A binder for this site on the bacterial sulfur carrier protein ThiS has to cover a chemically mixed surface. Its strands and loops set greasy side chains beside charged and polar groups, which give up water only at a cost. The binder here is a nanobody, and each round tests a variant of the incumbent, the best design so far. Nothing is measured in the lab: structures and outcomes alike are computed predictions.

Target sequence: MIKTIINGKEAEIQKNSTLAEVIALYKLNPERVVAEVNGNVLTRDKYSDTLINNGDRVELINFVGGG

Starting nanobody: QVQLQESGGGLVQPGGSLTLSCAASGYGVIRDYAGWFRQAPGKENEGVAAIEIADGSATYADSVKGRFTISRDNAKDTVYLRMNSLKPEDTAIYYCASVFYSLITRQYRLYWGQGTQVTVSS

Predicted structure:
């Protein structure tokens, strides 16, 4: 388990989790999300190849919400 | 470095139409992805429409599908939200958000506008 900050709150996630797996954990649609890691927006083609490290700050913004 | 300016908000009767505009200014940037959010009094901020700038692919929240159209004019670096068949529940402050690629830093960044008020009232 590693410690990270997701949407401003501390979270524990599995070691070697990808950004795609974090988006799925939060039950968000990757086609409707903009993801920032440490202030940098990552494009959707990078979600499966981006590992989330201990202490990373992740923001998941749902651009097309269902409410 | 990048600024977004919304315009086109106002007061309209139910069934009316408005078109919102989101003009961008900034040096050395390319808009990649854009969307519109809205916040009504006492409610959470809600994303209503988004567009891929390169190919024009658009996605809509169910509450606005068929009534709202997001589009872009790349020559003017402007994104639009055409709102038809407006209802009182569409009353909100509407915010433009856009992801830009910087040719200088070679990074993607998310920017927000200041908001424009839309009021639908009989």
């Amino acid at each position: 388990m590693i410690k990270t900050i997701i949407n401003g709150k501390e979270a524990e996630i599995q070691k070697n989790s990808t950004l795609a797996e974090v988006i799925a954990l939060y039950k968000l649609n990757p086609e409707r999300v903009v993801a920032e890691v440490n202030g940098n927006v990552l494009t959707r083609d990078k979600y499966s190849d981006t590992l989330i490290n201990n202490g990373d700050r992740v923001e998941l913004i749902n651009f097309v919400g269902g409410g | 470095q990048v600024q977004l300016q919304e315009s086109g908000g106002g007061l309209v009767q139910p069934g009316g139409s408005l078109t919102l505009s989101c003009a961008a200014s900034g040096y050395g940037v390319i808009r990649d992805y854009a969307g519109w959010f809205r916040q009504a009094p006492g409610k959470e901020n809600e994303g209503v429409a988004a567009i891929e700038i390169a190919d024009g692919s658009a996605t809509y929240a169910d509450s606005v599908k068929g009534r709202f159209t997001i589009s872009r004019d790349n020559a003017k670096d402007t994104v639009y939200l055409r709102m038809n068949s407006l209802k009182p529940e569409d009353t909100a402050i509407y915010y433009c958000a856009s992801v830009f690629y910087s040719l200088i830093t070679r990074q993607y960044r998310l920017y927000w506008g200041q908001g424009t008020q839309v009021t639908v009232s009989s």

Numbering runs sequentially along each chain and follows no antibody scheme.

## Round 1: positions 50 and 99

Two binder mutations come together: alanine 50 to isoleucine in CDR2 and valine 99 to serine in CDR3. Ala50 rests on the target's Phe63, and Val99 on its Val34. The pair ranks far worse, with no reliable binding mode. Added bulk or lost nonpolar contact could be responsible, and this round cannot separate them.

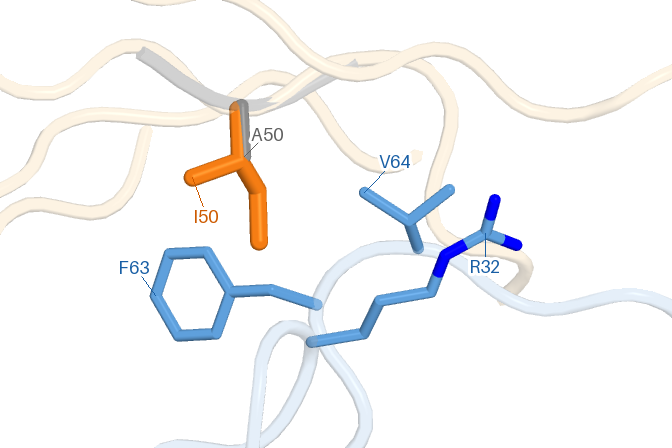
Alanine 50 to isoleucine, laid onto the earlier pose near target Arg32, Phe63 and Val64, with the old side chain gray, the new one orange and target residues blue. Dashes in these pictures mark polar contacts in a single prediction; the discussion ignores those that don't recur across predictions.

## Round 2: position 97

The mutation is alanine 97 to phenylalanine, at a CDR3 residue that also meets the target's Phe63. Predicted binding weakens sharply, and the complex becomes uncertain. There is probably room for a methyl group here but not for a second ring.

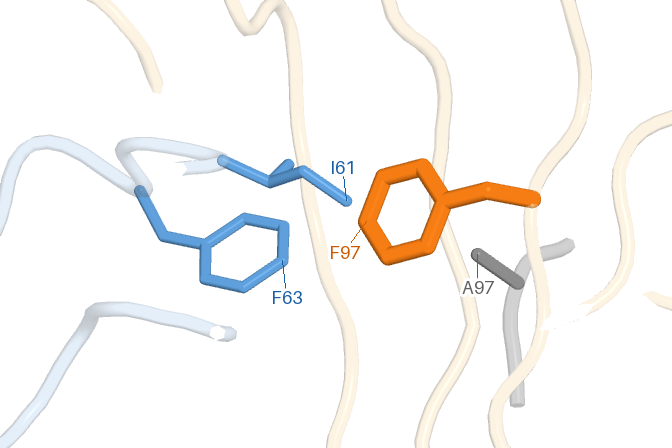
Alanine 97 to phenylalanine, with target Ile61 and Phe63.

## Round 3: position 35

CDR1 takes glycine 35 to isoleucine, where the glycine just grazes the target's Phe63. This comes out far behind in the prediction, without a dependable pose. The absence of a side chain may be what leaves space for the target's ring.

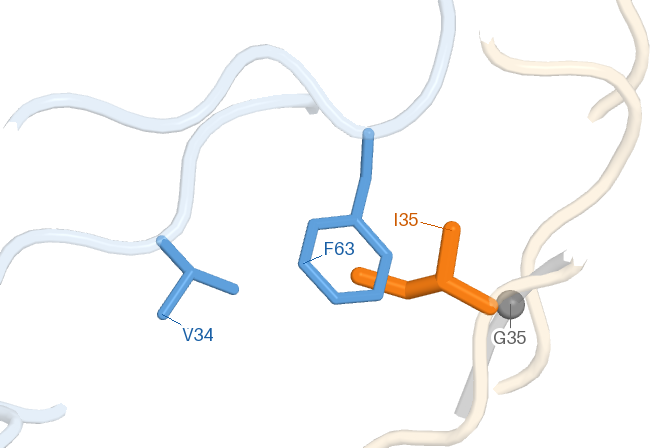
Glycine 35 to isoleucine, laid onto the earlier pose beside target Val34 and Phe63.

## Round 4: position 33

Next is tyrosine 33 to glutamate in CDR1, replacing a ring that lies against the target's Val34 and Phe63. The variant ranks worse, and its placement is unclear. A carboxylate is likely a poor partner for two nonpolar side chains.

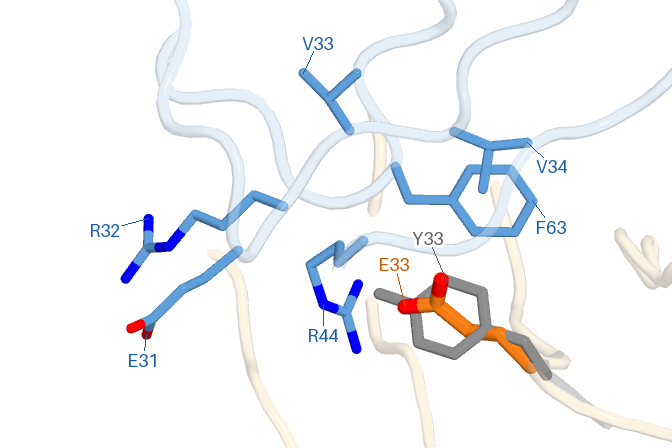
Tyrosine 33 to glutamate, laid onto the earlier pose near target Arg32, Val34, Arg44 and Phe63.

## Round 5: position 33

With tyrosine 33 to valine, the residue facing the target's Val34 and Phe63 becomes small and nonpolar. The mutation is predicted to weaken binding greatly, and no trustworthy pose emerges. Hydrophobicity alone seems insufficient, perhaps because valine lacks the ring's reach and flat face.

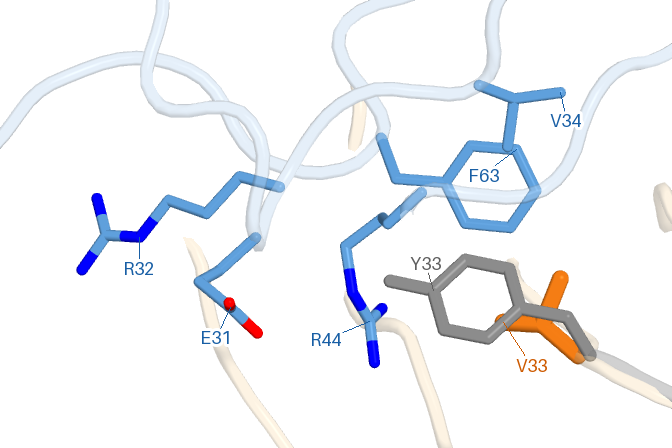
Tyrosine 33 to valine, with target Arg32, Val34, Arg44 and Phe63.

## Round 6: position 50

Alanine 50 to isoleucine is now tested alone, again at the contact with the target's Phe63. It ranks far worse and yields no settled complex. This mutation is enough to account for round 1, probably through crowding, so the effect of serine at binder position 99 remains unknown.

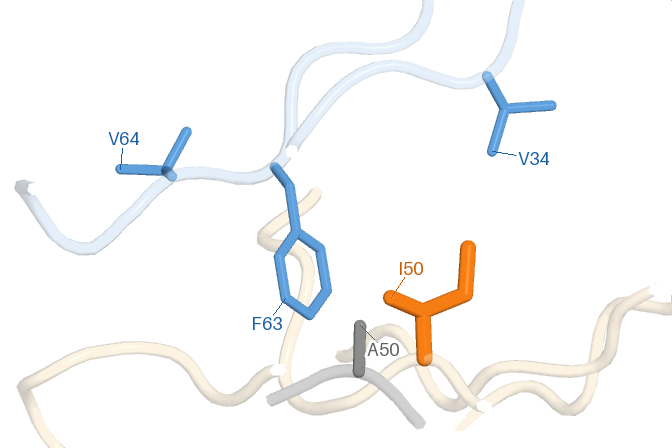
Alanine 50 to isoleucine, with target Val34, Phe63 and Val64.

## Round 7: position 109

In CDR3, the mutation is arginine 109 to lysine. The arginine hydrogen-bonds to the target's Asn40 and the backbone of its Gly39. The variant comes out ahead in the prediction and becomes the incumbent.

Lysine keeps both bonds, and its smaller charged tip may suit this loop. Elsewhere, the binder's Lys65 no longer sits near the like-charged target Arg32, though the contacts do not show how the mutation would cause that.

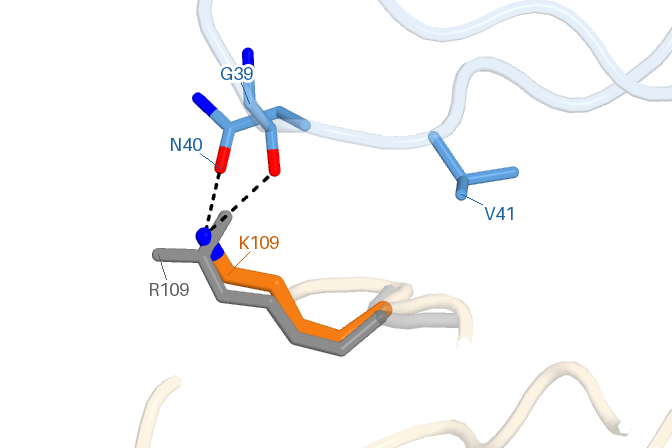
Arginine 109 to lysine, with target Gly39, Asn40 and Val41.

## Round 8: positions 33 and 58

Tyrosine 33 to leucine is paired with alanine 58 to threonine in CDR2. The tyrosine covers the target's Val34 and Phe63, while the alanine has no consistent target contact. Together they rank worse than the Lys109 incumbent. Leu33 keeps Phe63 but loses Val34, and Thr58 gains no partner. The lost packing is a plausible cause, although neither mutation is isolated.

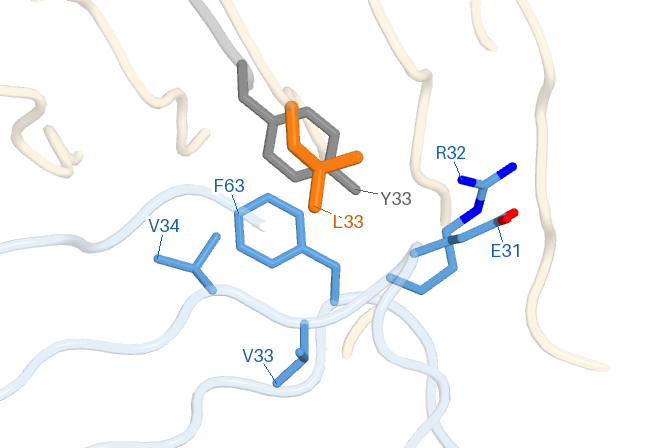
Tyrosine 33 to leucine, with target Arg32, Val34 and Phe63.

## Round 9: position 34

Alanine 34 to isoleucine alters a CDR1 residue that only brushes the target's Phe63. Predicted binding falls steeply, with no convincing pose. So light a contact explains little, but a large branched side chain might displace the binder's neighboring Tyr33 and Gly35.

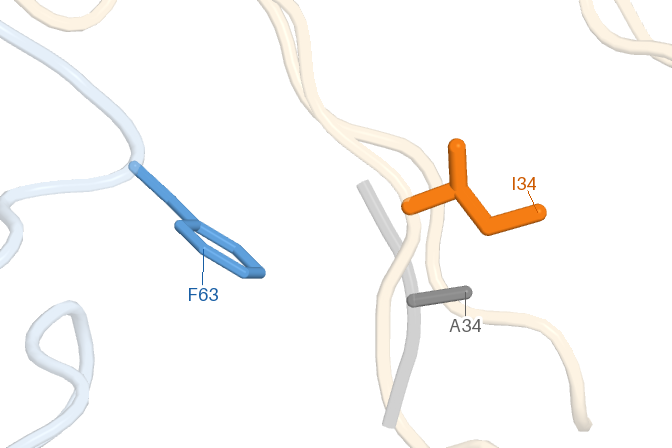
Alanine 34 to isoleucine, with target Phe63.

## Round 10: position 110

The incumbent's Leu110, in CDR3, nestles against the target's Glu36, Ile61 and Phe63. The mutation leucine 110 to lysine ranks far worse and leaves the complex unresolved. Although Glu36 offers an opposite charge, placing an amine against the two nonpolar residues probably costs more than pairing could repay.

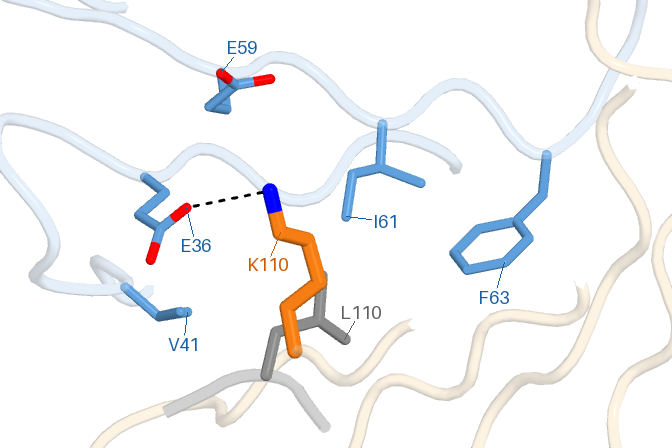
Leucine 110 to lysine, with target Glu36, Glu59, Ile61 and Phe63.

## Round 11: position 110

Leucine 110 to methionine presents an uncharged, flexible chain to the same target residues, Glu36, Ile61 and Phe63. It comes out far behind in the prediction, again with an uncertain pose. The site appears to need leucine's branched shape as well as its greasiness.

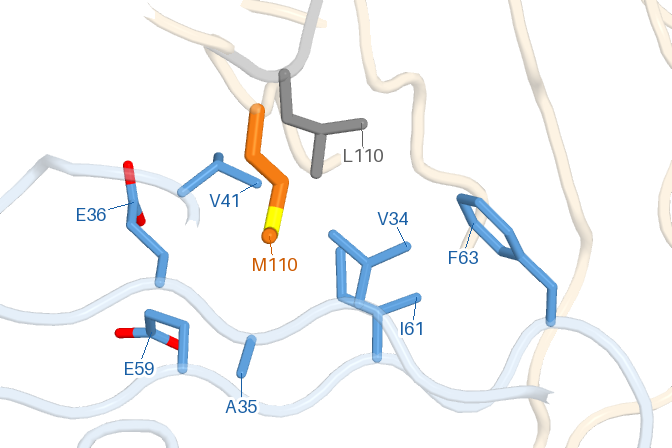
Leucine 110 to methionine, with target Val34, Glu36, Ile61 and Phe63.

## Round 12: position 109

Lysine 109 to histidine replaces the side chain bonded to the target's Gly39 backbone and Asn40. A large loss of binding is predicted, and the nanobody has no clear placement. Histidine is shorter than lysine or arginine and mostly neutral, so it may lack the reach or charge this loop favors.

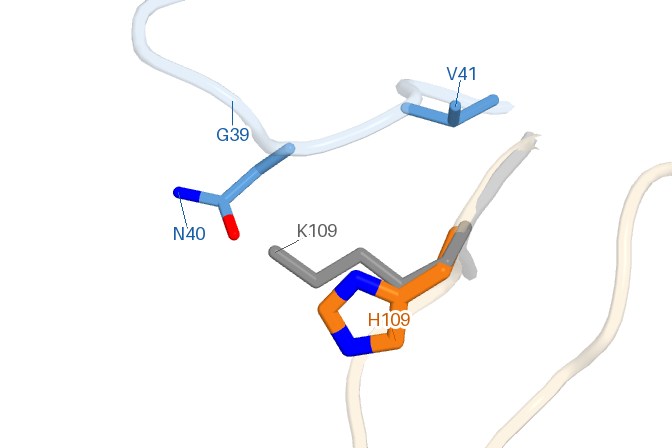
Lysine 109 to histidine, with target Gly39, Asn40 and Val41.

## Round 13: positions 34 and 101

This round combines alanine 34 to serine with tyrosine 101 to arginine in CDR3. The alanine lightly touches the target's Phe63, and the tyrosine makes no lasting target contact. The pair ranks better, and both mutations join Lys109 in the incumbent. Ser34 still only skims Phe63 and Arg101 finds no steady partner, so the contacts neither explain the gain nor assign it to one mutation.

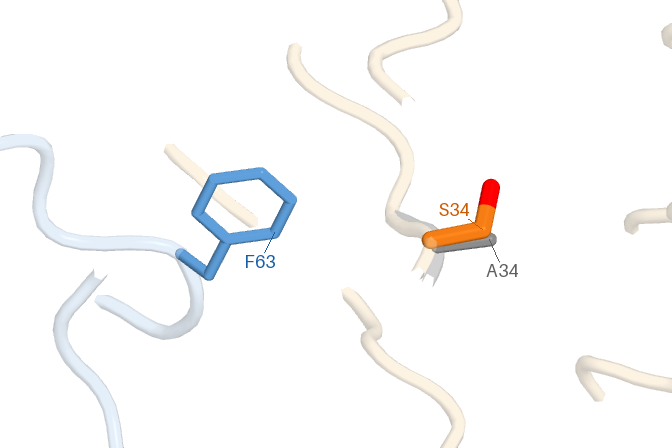
Alanine 34 to serine, with target Phe63.

## Round 14: position 33

Tyrosine 33 to tryptophan enlarges the ring that spans the target's Val34 and Phe63. The result ranks far worse, with no reliable pose. Taken with the glutamate, valine and leucine variants, this suggests a space that suits tyrosine's particular size and shape.

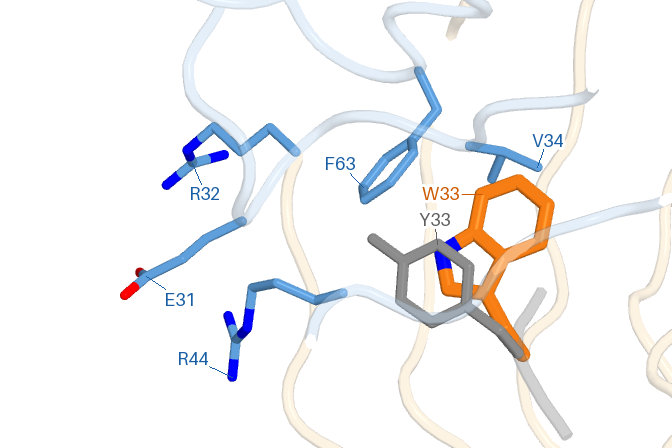
Tyrosine 33 to tryptophan, with target Arg32, Val34, Arg44 and Phe63.

## Round 15: positions 97 and 110

Alanine 97 to valine accompanies leucine 110 to valine. Both original residues contact the target's Phe63, and the leucine also meets its Glu36 and Ile61. The combination is predicted to weaken binding severely, and no firm pose is found. Growing one side chain evidently does not offset shrinking the other, though either mutation could be at fault.

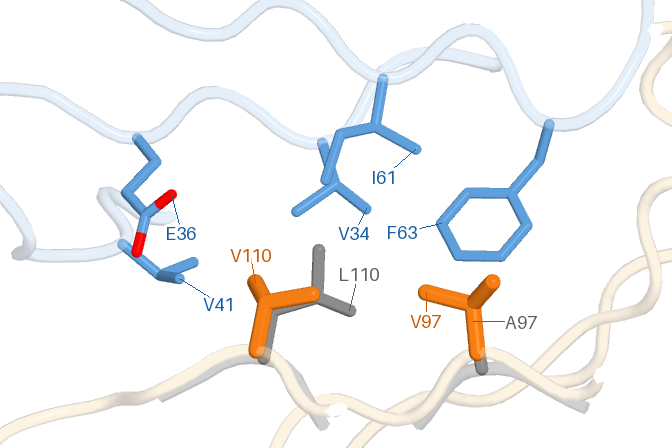
Alanine 97 to valine and leucine 110 to valine, with target Glu36, Ile61 and Phe63.

## Round 16: position 59

The CDR2 mutation threonine 59 to aspartate changes a residue lying against the target's Arg32 and Val64. It is predicted to strengthen binding and is carried into the incumbent. Asp59 forms a salt bridge with Arg32 while still touching Val64. The gain likely comes from adding a complementary charge without giving up that packing.

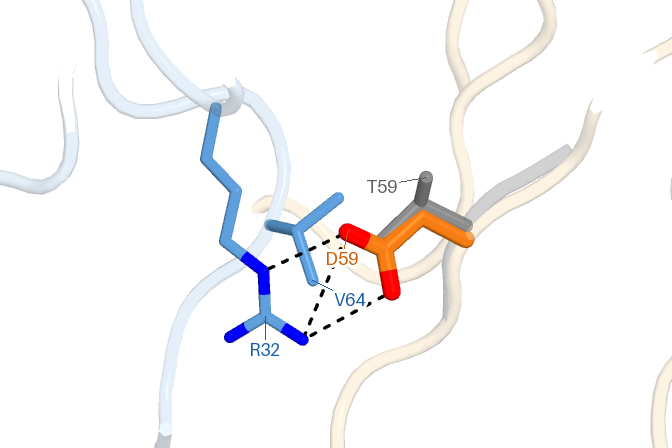
Threonine 59 to aspartate, with target Arg32 and Val64.

## Round 17: position 50

Alanine 50 to glycine removes the methyl group that meets the target's Phe63. The variant ranks far worse. Gly50 only grazes the target's Val64, and the binder's Leu110 also loses contact with Phe63. Since isoleucine fares badly too, alanine seems just large enough to seat the ring without crowding it.

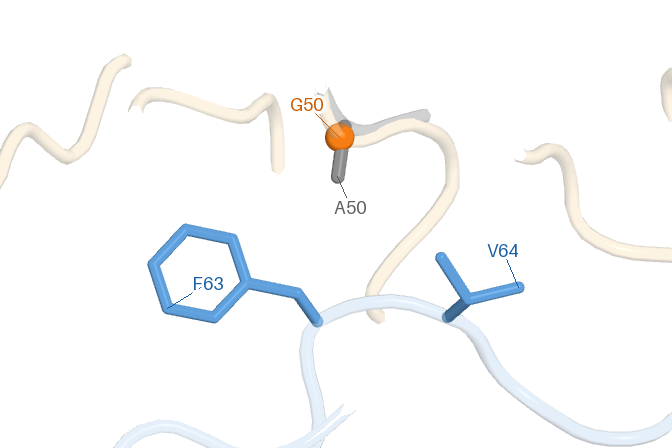
Alanine 50 to glycine, with target Phe63 and Val64.

## Round 18: positions 34 and 59

Serine 34 to threonine comes with aspartate 59 to valine. The serine is in marginal contact with the target's Phe63, while the aspartate pairs with its Arg32 and touches its Val64. The pair comes out far behind in the prediction.

Thr34 still skims Phe63, and Val59 touches both of the aspartate's partners but cannot form a salt bridge. The backbone hydrogen bond from binder Gly47 to target Gly65 disappears, as does the contact of binder Leu110 with target Glu36. Losing the charge pair probably matters, but branching at position 34 may contribute.

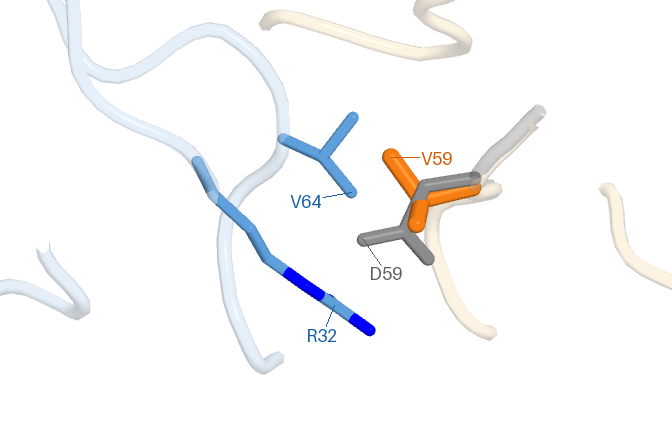
Aspartate 59 to valine, with target Arg32 and Val64.

## The resulting design

The best design is the incumbent from round 16, carrying Ser34, Asp59, Arg101 and Lys109. It ranks far better than the starting nanobody, and its interface is predicted with confidence. Its Lys65 again lies near the target's Arg32, so relief of that repulsion in round 7 is not a lasting feature.

Final sequence: QVQLQESGGGLVQPGGSLTLSCAASGYGVIRDYSGWFRQAPGKENEGVAAIEIADGSADYADSVKGRFTISRDNAKDTVYLRMNSLKPEDTAIYYCASVFRSLITRQYKLYWGQGTQVTVSS

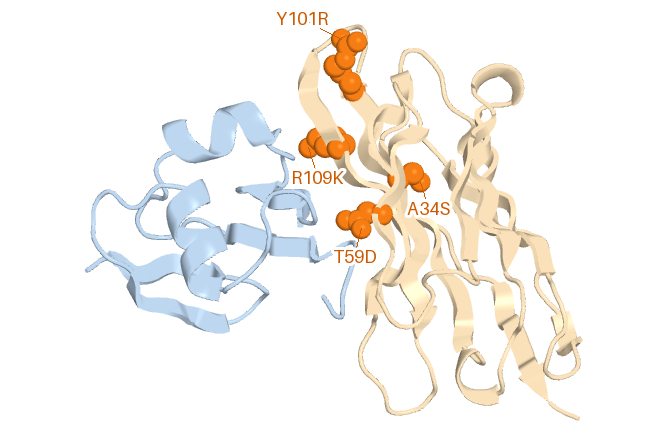
The whole final complex, with the target pale blue, the binder pale orange and side chains that differ from the start as orange spheres.

## What the target wants

The predictions favor a close fit around the target's Phe63 and its neighbors Val34 and Ile61. On the binder, that means tyrosine at 33, leucine at 110, alanines at 50 and 97, glycine at 35 and a small residue at 34. Binder Phe37, Val99 and Trp112 add nonpolar packing, while Gly47 and Tyr108 form backbone hydrogen bonds with target Gly65 and Val41, respectively. None of these five is tested alone.

At the polar contacts, the predictions favor aspartate at binder position 59, facing target Arg32, and a long positive side chain at 109, preferably lysine, facing target Gly39 and Asn40. They disfavor extra bulk around Phe63, removal of the methyl group at 50, and charge at 33 or 110. Even nonpolar replacements at those two positions rank worse, so shape appears to matter as much as hydrophobicity.